The target was a bacterial arsenate reductase.

Target sequence: MKNILVLCTGNSCRSQIAEGYLRHFAGDKATIYSAGIETHGVNPKAIQVMAEDGIDISKHTSNNVDEYVGIPFDYVITVCDNAKENCPYFPTNAEKFHHNFPDPARAQGSPDEVMNEFRRVRDMIKEWSASFVAEHLKD

Starting binder sequence: MLSKEELEELYEKLKEMEKKGKASKTAKEYFRMYFRLYELVKNGEAEEYLLQMLAEFIIKIFL

A model of the two together, with the target as the first chain:
């Protein structure tokens, strides 16, 4: 059983979506945690688009990285966009992974256009999460 | 590698920077992590090498 921490800046959208899919795909192979450095609570649009794909994240909490400092993780994953934001630093000996995802909270346009961006980023994270579990959580 | 005394000196320096308004919002978040990890290590609840890593990051990025 692996302990996995997923980080983004706010822990409201991308890392919450990733936590949901990683937990779904990993099952009992891993315990999944998520956190951010500047937390704002879980974004309702993230909850909505995950529910559209059958995954309930409404009970997730938005957690600050300081809650998890000192805990020995096996894997630490950052999912922020390094080109457009400062990804969190986390002191760890864990194996580190990174994948850039656009921040859907920055989407502009009509309500429908914003929701479509959330769905697009959700699908990117879903695909990445499935590949990650298949490669790194083998039995 | 910082000595025990250097890690404590850093703790006090970061506290003073906060008091004097010399820390950005982002810096304050990392200072809080340092204070928490420092106490965990002092109490035997976390490994010192994690505190060393965080100290080096703070010194390099914010000091």
């Amino acid at each position: 059983m692996k302990n996995i921490l997923v980080l983004c800046t706010g822990n409201s959208c991308r890392s919450q979506i990733a936590e949901g899919y990683l937990r779904h795909f990993a099952g009992d192979k891993a315990t999944i945690y998520s956190a951010g450095i500047e937390t704002h609570g879980v974004n309702p649009k993230a909850i909505q688009v995950m529910a559209e794909d059958g995954i309930d994240i409404s009970k997730h909490t938005s957690n600050n990285v300081d809650e998890y400092v000192g805990i020995p993780f096996d894997y630490v994953i950052t999912v922020c966009d390094n080109a457009k934001e400062n990804c969190p630093y986390f002191p760890t000996n864990a194996e580190k992974f990174h994948h850039n995802f656009p921040d859907p909270a920055r989407a502009q346009g009509s309500p429908d256009e914003v929701m479509n961006e959330f769905r697009r980023v959700r699908d990117m994270i879903k695909e990445w999460s499935a590949s990650f579990v298949a490669e790194h959580l083998k039995d | 590698m910082l000595s025990k005394e250097e890690l404590e000196e850093l703790y006090e320096k970061l506290k003073e920077m906060e008091k004097k308004g010399k820390a950005s919002k982002t810096a304050k978040e990392y200072f809080r992590m340092y204070f928490r990890l420092y106490e965990l290590v002092k109490n035997g609840e976390a490994e010192e090498y994690l505190l060393q890593m965080l100290a080096e990051f703070i010194i390099k990025i914010f000091l």

Every structure and outcome described here was predicted computationally rather than measured.

The first variant, L37M+M53I, fell far short of the starting design in silico. Binder M37 kept the leucine's contact with the target's V69 and added P91. At position 53, methionine had packed against target P91 and T92 and made a backbone hydrogen bond to Y89, whereas isoleucine only lay against Y89. Binder E29 also came near the like-charged target D66. Neither mutation could be blamed alone.

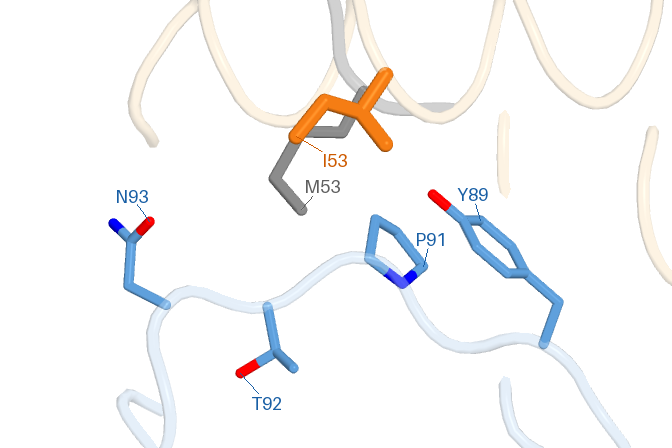
M53I beside target Y89, P91, T92 and N93, with the old side chain gray, the new one orange and target residues blue. Only one of the repeated predictions is pictured each time, with dashes for its possible hydrogen bonds; the text follows the consensus of the predictions, so the two can differ.

With M33I+Y49N, the modelled interface deteriorated sharply. M33 had spanned the target's V65, V69 and P91, but the shorter, branched isoleucine reached only V65 and D66. N49 replaced packing against target N93 with a hydrogen bond. Binder M53 and L54 also lost contacts, suggesting a disturbance that spread across both contacting helices.

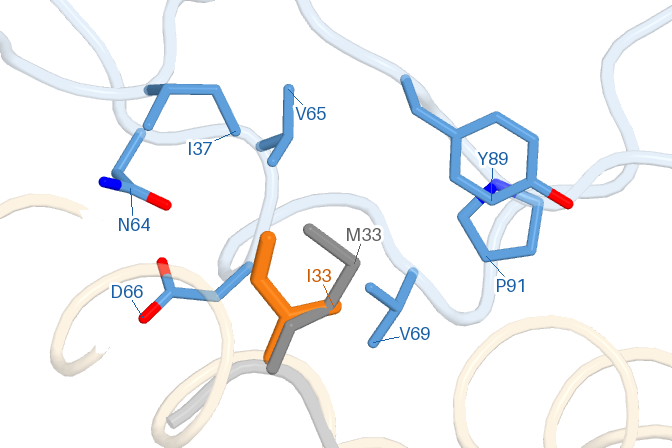
M33I among target residues including V65, D66, V69 and P91.

R32D+F57Y made no appreciable difference in silico, and the starting design was retained. Aspartate gave up the salt bridge to the target's D66, while tyrosine rested against target Y89 as phenylalanine had. The salt bridge may have mattered little, unless the two mutations offset each other.

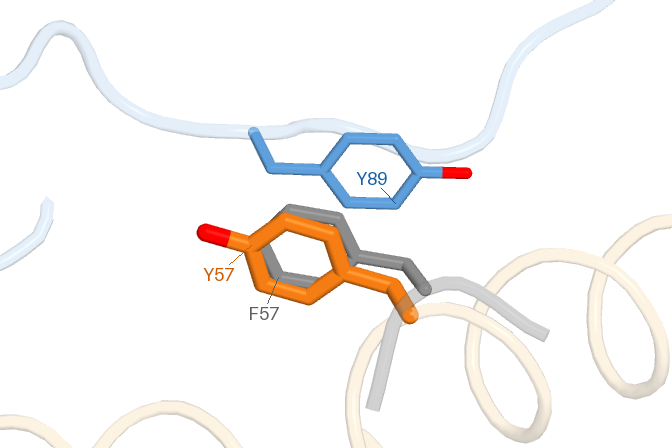
F57Y next to target Y89.

Y49E+F57V was expected to hurt. E49 hydrogen-bonded to the target's N93, and V57 still touched its Y89, though with a smaller, nonaromatic surface. The unchanged binder M53 lost its hold on target Y89, P91 and T92, a plausible indirect cost of the pair.

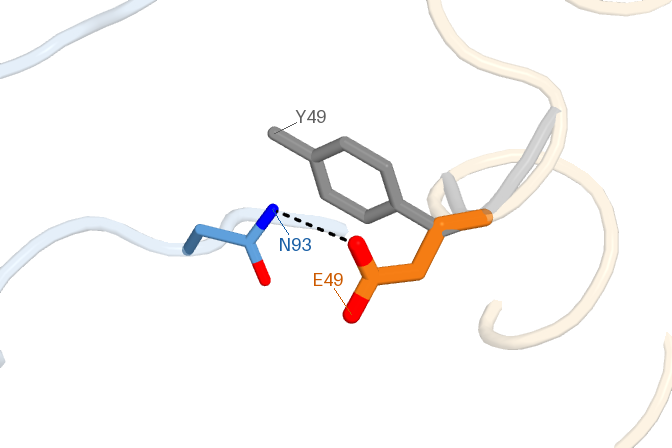
Y49E next to target N93.

L54W underperformed the starting design in silico. Leucine, on helix 3, had sat against the target's Y89 and P91, whereas tryptophan met V69, F90 and P91. Despite some new contacts elsewhere, binder T26, Y30 and M33 all lost interactions, as though making room for the large ring had displaced helix 2.

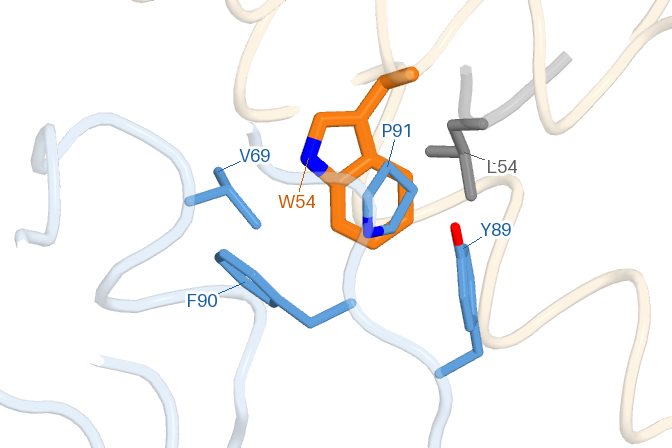
L54W with target V69, Y89, F90 and P91.

The modelled interface also deteriorated with M33L. Leucine kept the target's V65 and V69 and picked up D66, but no longer reached P91. Isoleucine had missed the same proline, so methionine's length and flexibility probably counted as well as its hydrophobicity.

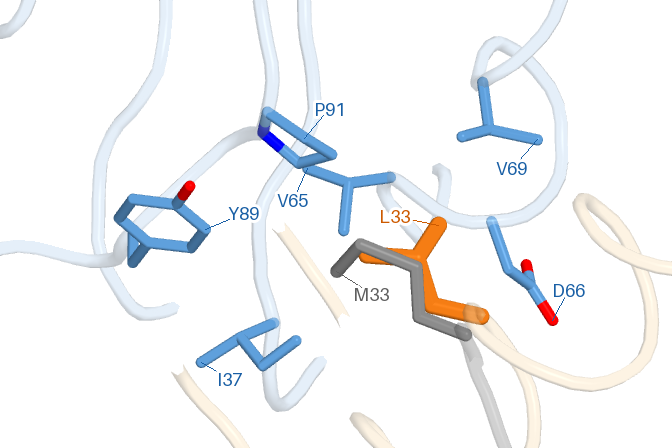
M33L with target residues including V65, D66, V69 and P91.

L50M+F57V was expected to hurt considerably. M50 stayed against the target's G70 but exchanged T92 for P72, and V57 remained on target Y89. The hydrogen bonds from binder T26 to target E38, and from binder Y30 and M53 to target Y89, disappeared. Those wider losses may explain the size of the drop.

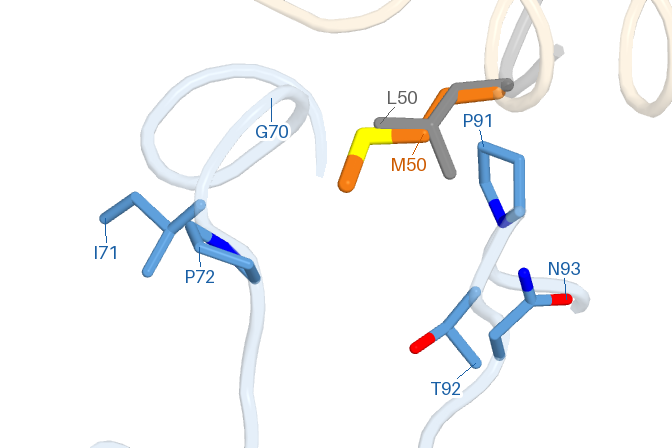
L50M with target residues including G70, P72 and T92.

Y30L alone underperformed by a wide margin in silico. The tyrosine, on helix 2, had packed against the target's I37 and Y89 and hydrogen-bonded to the Y89 backbone. With leucine, the binder could not be placed reliably, so no new contacts could be read. The ring, its hydroxyl or both appeared important for seating the binder.

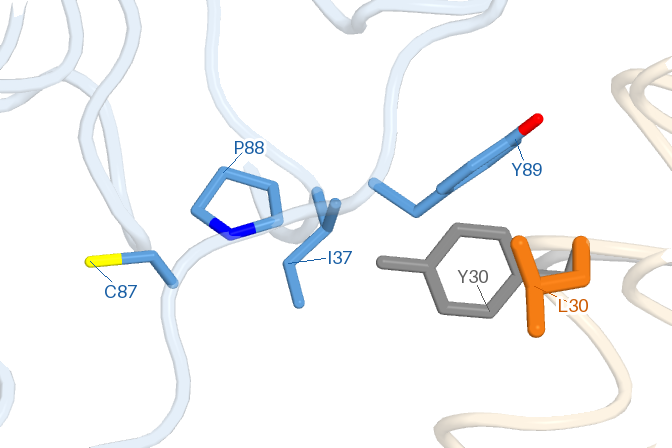
Y30L with target I37, C87, P88 and Y89.

E29D+L50K made the modelled interface deteriorate. D29 still touched the target's I37. K50 traded leucine's packing against target G70 and T92 for hydrogen bonds to the backbone of V69 and I71. These bonds may not have repaid the lost nonpolar contact, although the shorter acid at 29 could also have contributed.

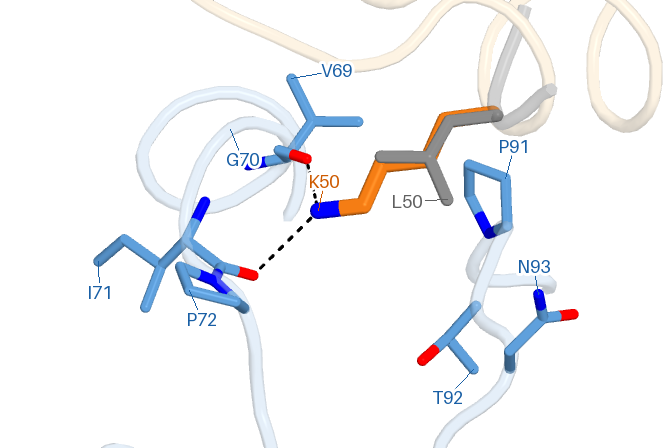
L50K with target residues including V69, G70, I71 and T92.

L54V was expected to hurt. Valine retained the target's P91 but fell short of Y89, and binder L50 and M53 both came away from target T92. With larger and smaller replacements each faring worse, leucine seemed well sized for this position.

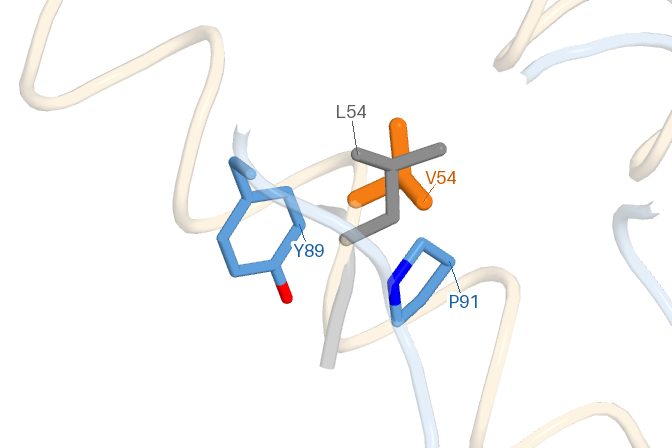
L54V beside target Y89 and P91.

T26I outperformed the starting design in silico. Threonine, on helix 2, had hydrogen-bonded to the target's E38, while isoleucine packed against both I37 and E38. Covering nonpolar surface on this loop was probably worth more than a hydrogen bond for which water could compete. This variant became the best design so far, and T26I was carried forward.

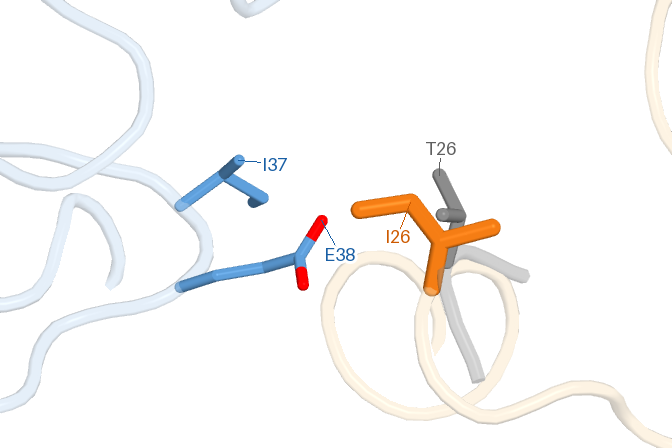
T26I beside target I37 and E38.

Adding F57W left the modelled interface about as good as before, and the mutation was not kept. Tryptophan lay against the target's Y89 as phenylalanine had. Binder M33 lost a contact with target D66, and binder Y49 a hydrogen bond to target N93, both present in the T26I design. Together with the earlier tyrosine, this suggested that position 57 accepted various aromatic rings.

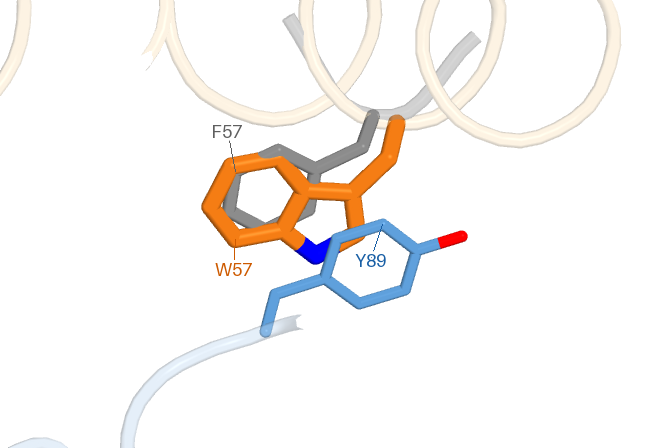
F57W next to target Y89.

I26L+L50G underperformed the best design so far in silico. L26 held the target's I37 but not E38. Glycine gave up the packing against target G70 and T92 and only grazed P91, while binder Y49 lost its hydrogen bond to target N93 and met T92. Reduced packing at either site, or glycine's tendency to loosen a helix, could have been responsible.

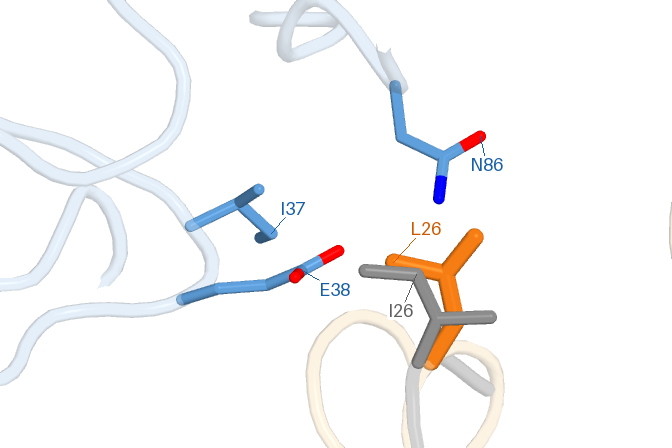
I26L with target I37, E38 and N86.

E29D, this time alone, was expected to hurt. In the best design so far, glutamate touched the target's I37 and hydrogen-bonded to N64. Aspartate kept I37, lost that bond and placed its charge near target E38, from which binder I26 also withdrew. The shorter side chain apparently exchanged a useful polar contact for repulsion.

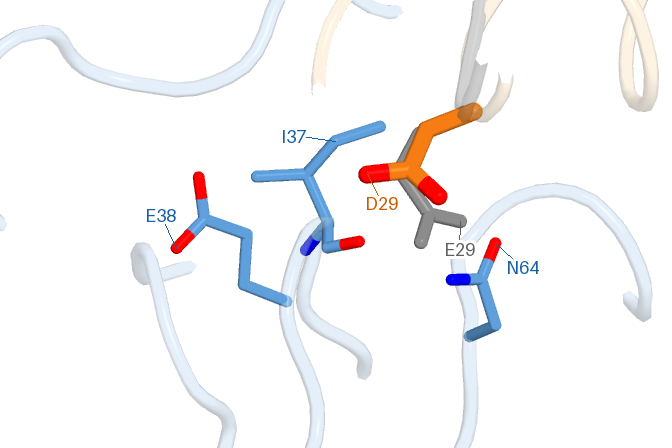
E29D with target I37, E38 and N64.

The modelled interface deteriorated with L40A. Leucine, on helix 2, had rested against the target's V69, but alanine made no lasting contact. A new contact between binder R36 and target D66 did not make up the difference, which suggested that hydrophobic cover around V69 was valuable.

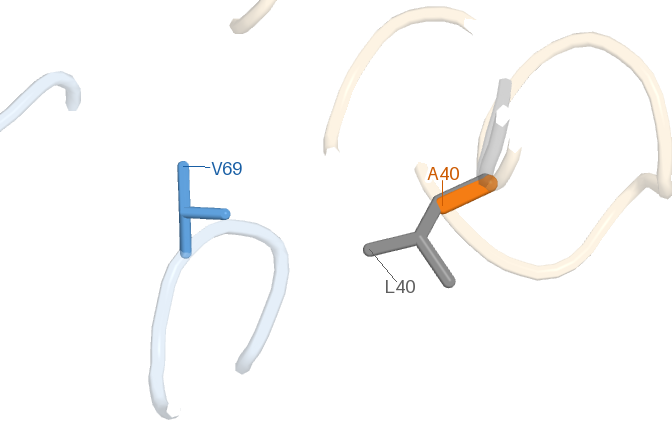
L40A next to target V69.

L40Y+M53S underperformed heavily in silico. Y40 still met the target's V69. S53 kept the backbone hydrogen bond to target Y89 and added another bond to it, but lost methionine's packing against P91 and T92. Binder L50 also shifted from target G70 toward P91. As with M53I, the lost packing was a likely cause, although neither variant isolated position 53.

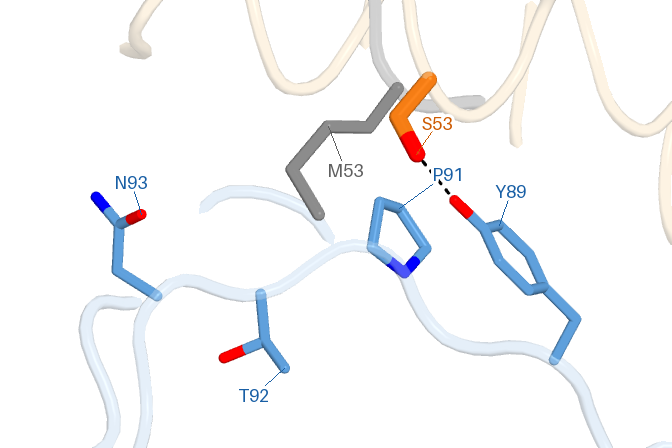
M53S with target Y89, P91, T92 and N93.

I26L+R32P was expected to hurt severely. L26 made no stable contact here, and P32 lost the salt bridge to the target's D66, scarcely reaching that residue. Binder R36 gained a hydrogen bond to the D66 backbone, but the bonds to target N64 and N93 vanished. Since an earlier variant had tolerated aspartate at 32, distortion of helix 2 by proline seemed a likelier cause than the missing charge, with I26L possibly adding to it.

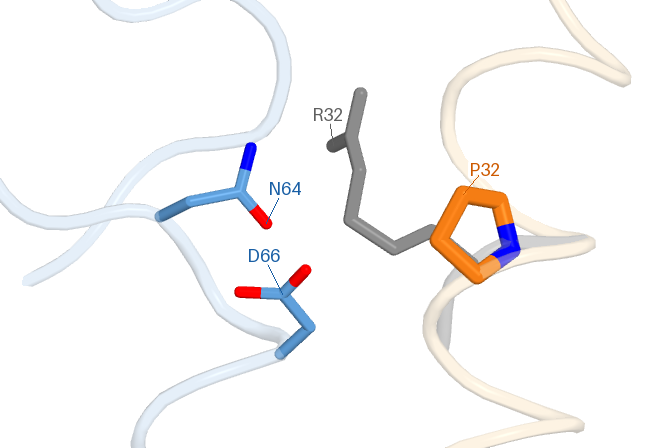
R32P beside target N64 and D66.

K25R+Y49N outperformed the best design so far in silico, and both mutations were kept. K25 had made no consistent contact, whereas arginine formed a salt bridge with the target's E38. N49 preserved the hydrogen bond to target N93 without tyrosine's packing. The salt bridge was a plausible source of the gain, but neither mutation was tried alone. The result also hinted that M33I had been the main liability in M33I+Y49N.

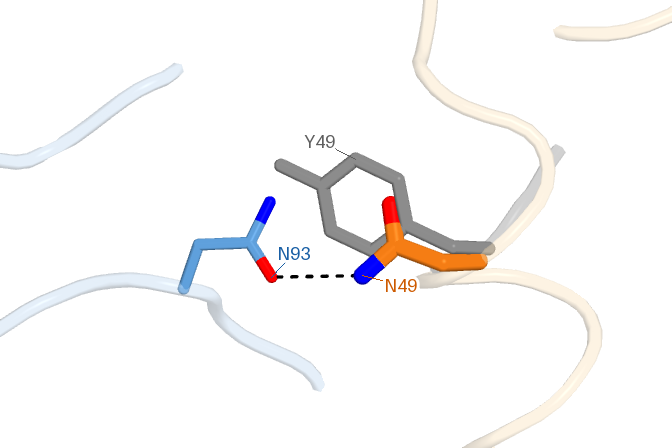
Y49N next to target N93.

The best design overall carried K25R+T26I+Y49N. It far outperformed the starting design in silico, and its interface was predicted with confidence.

Final binder sequence: MLSKEELEELYEKLKEMEKKGKASRIAKEYFRMYFRLYELVKNGEAEENLLQMLAEFIIKIFL

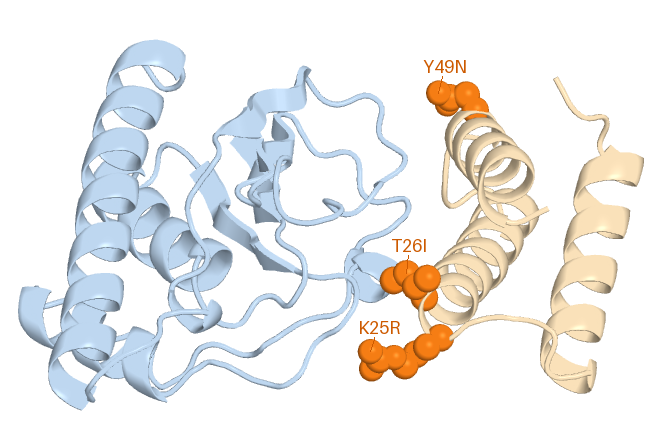
The final complex, with the target pale blue, the binder pale orange and the side chains of K25R, T26I and Y49N as orange spheres.

The predictions favored a binder that laid two helices over the target's nonpolar surface around I37, V69, Y89 and P91. On helix 2, this meant tyrosine at 30 for packing and a hydrogen bond to the target backbone, a long, flexible methionine at 33 reaching from target V65 to P91, and leucines at 37 and 40 covering target V69. On helix 3, it meant leucines at 50 and 54 and methionine at 53 against the target loop from Y89 to T92, with an aromatic ring at 57 against Y89.

Around that core, the predictions favored isoleucine at 26 against target I37 and E38, and glutamate at 29, long enough to reach target N64. Arginine at 25, paired with target E38, was favored together with asparagine at 49, bonded to target N93. They argued against shortening the core side chains, crowding position 54, bringing an acid close to target E38 and placing proline or glycine in the contacting helices. Variants that traded hydrophobic packing at 50 or 53 for hydrogen bonds were also disfavored.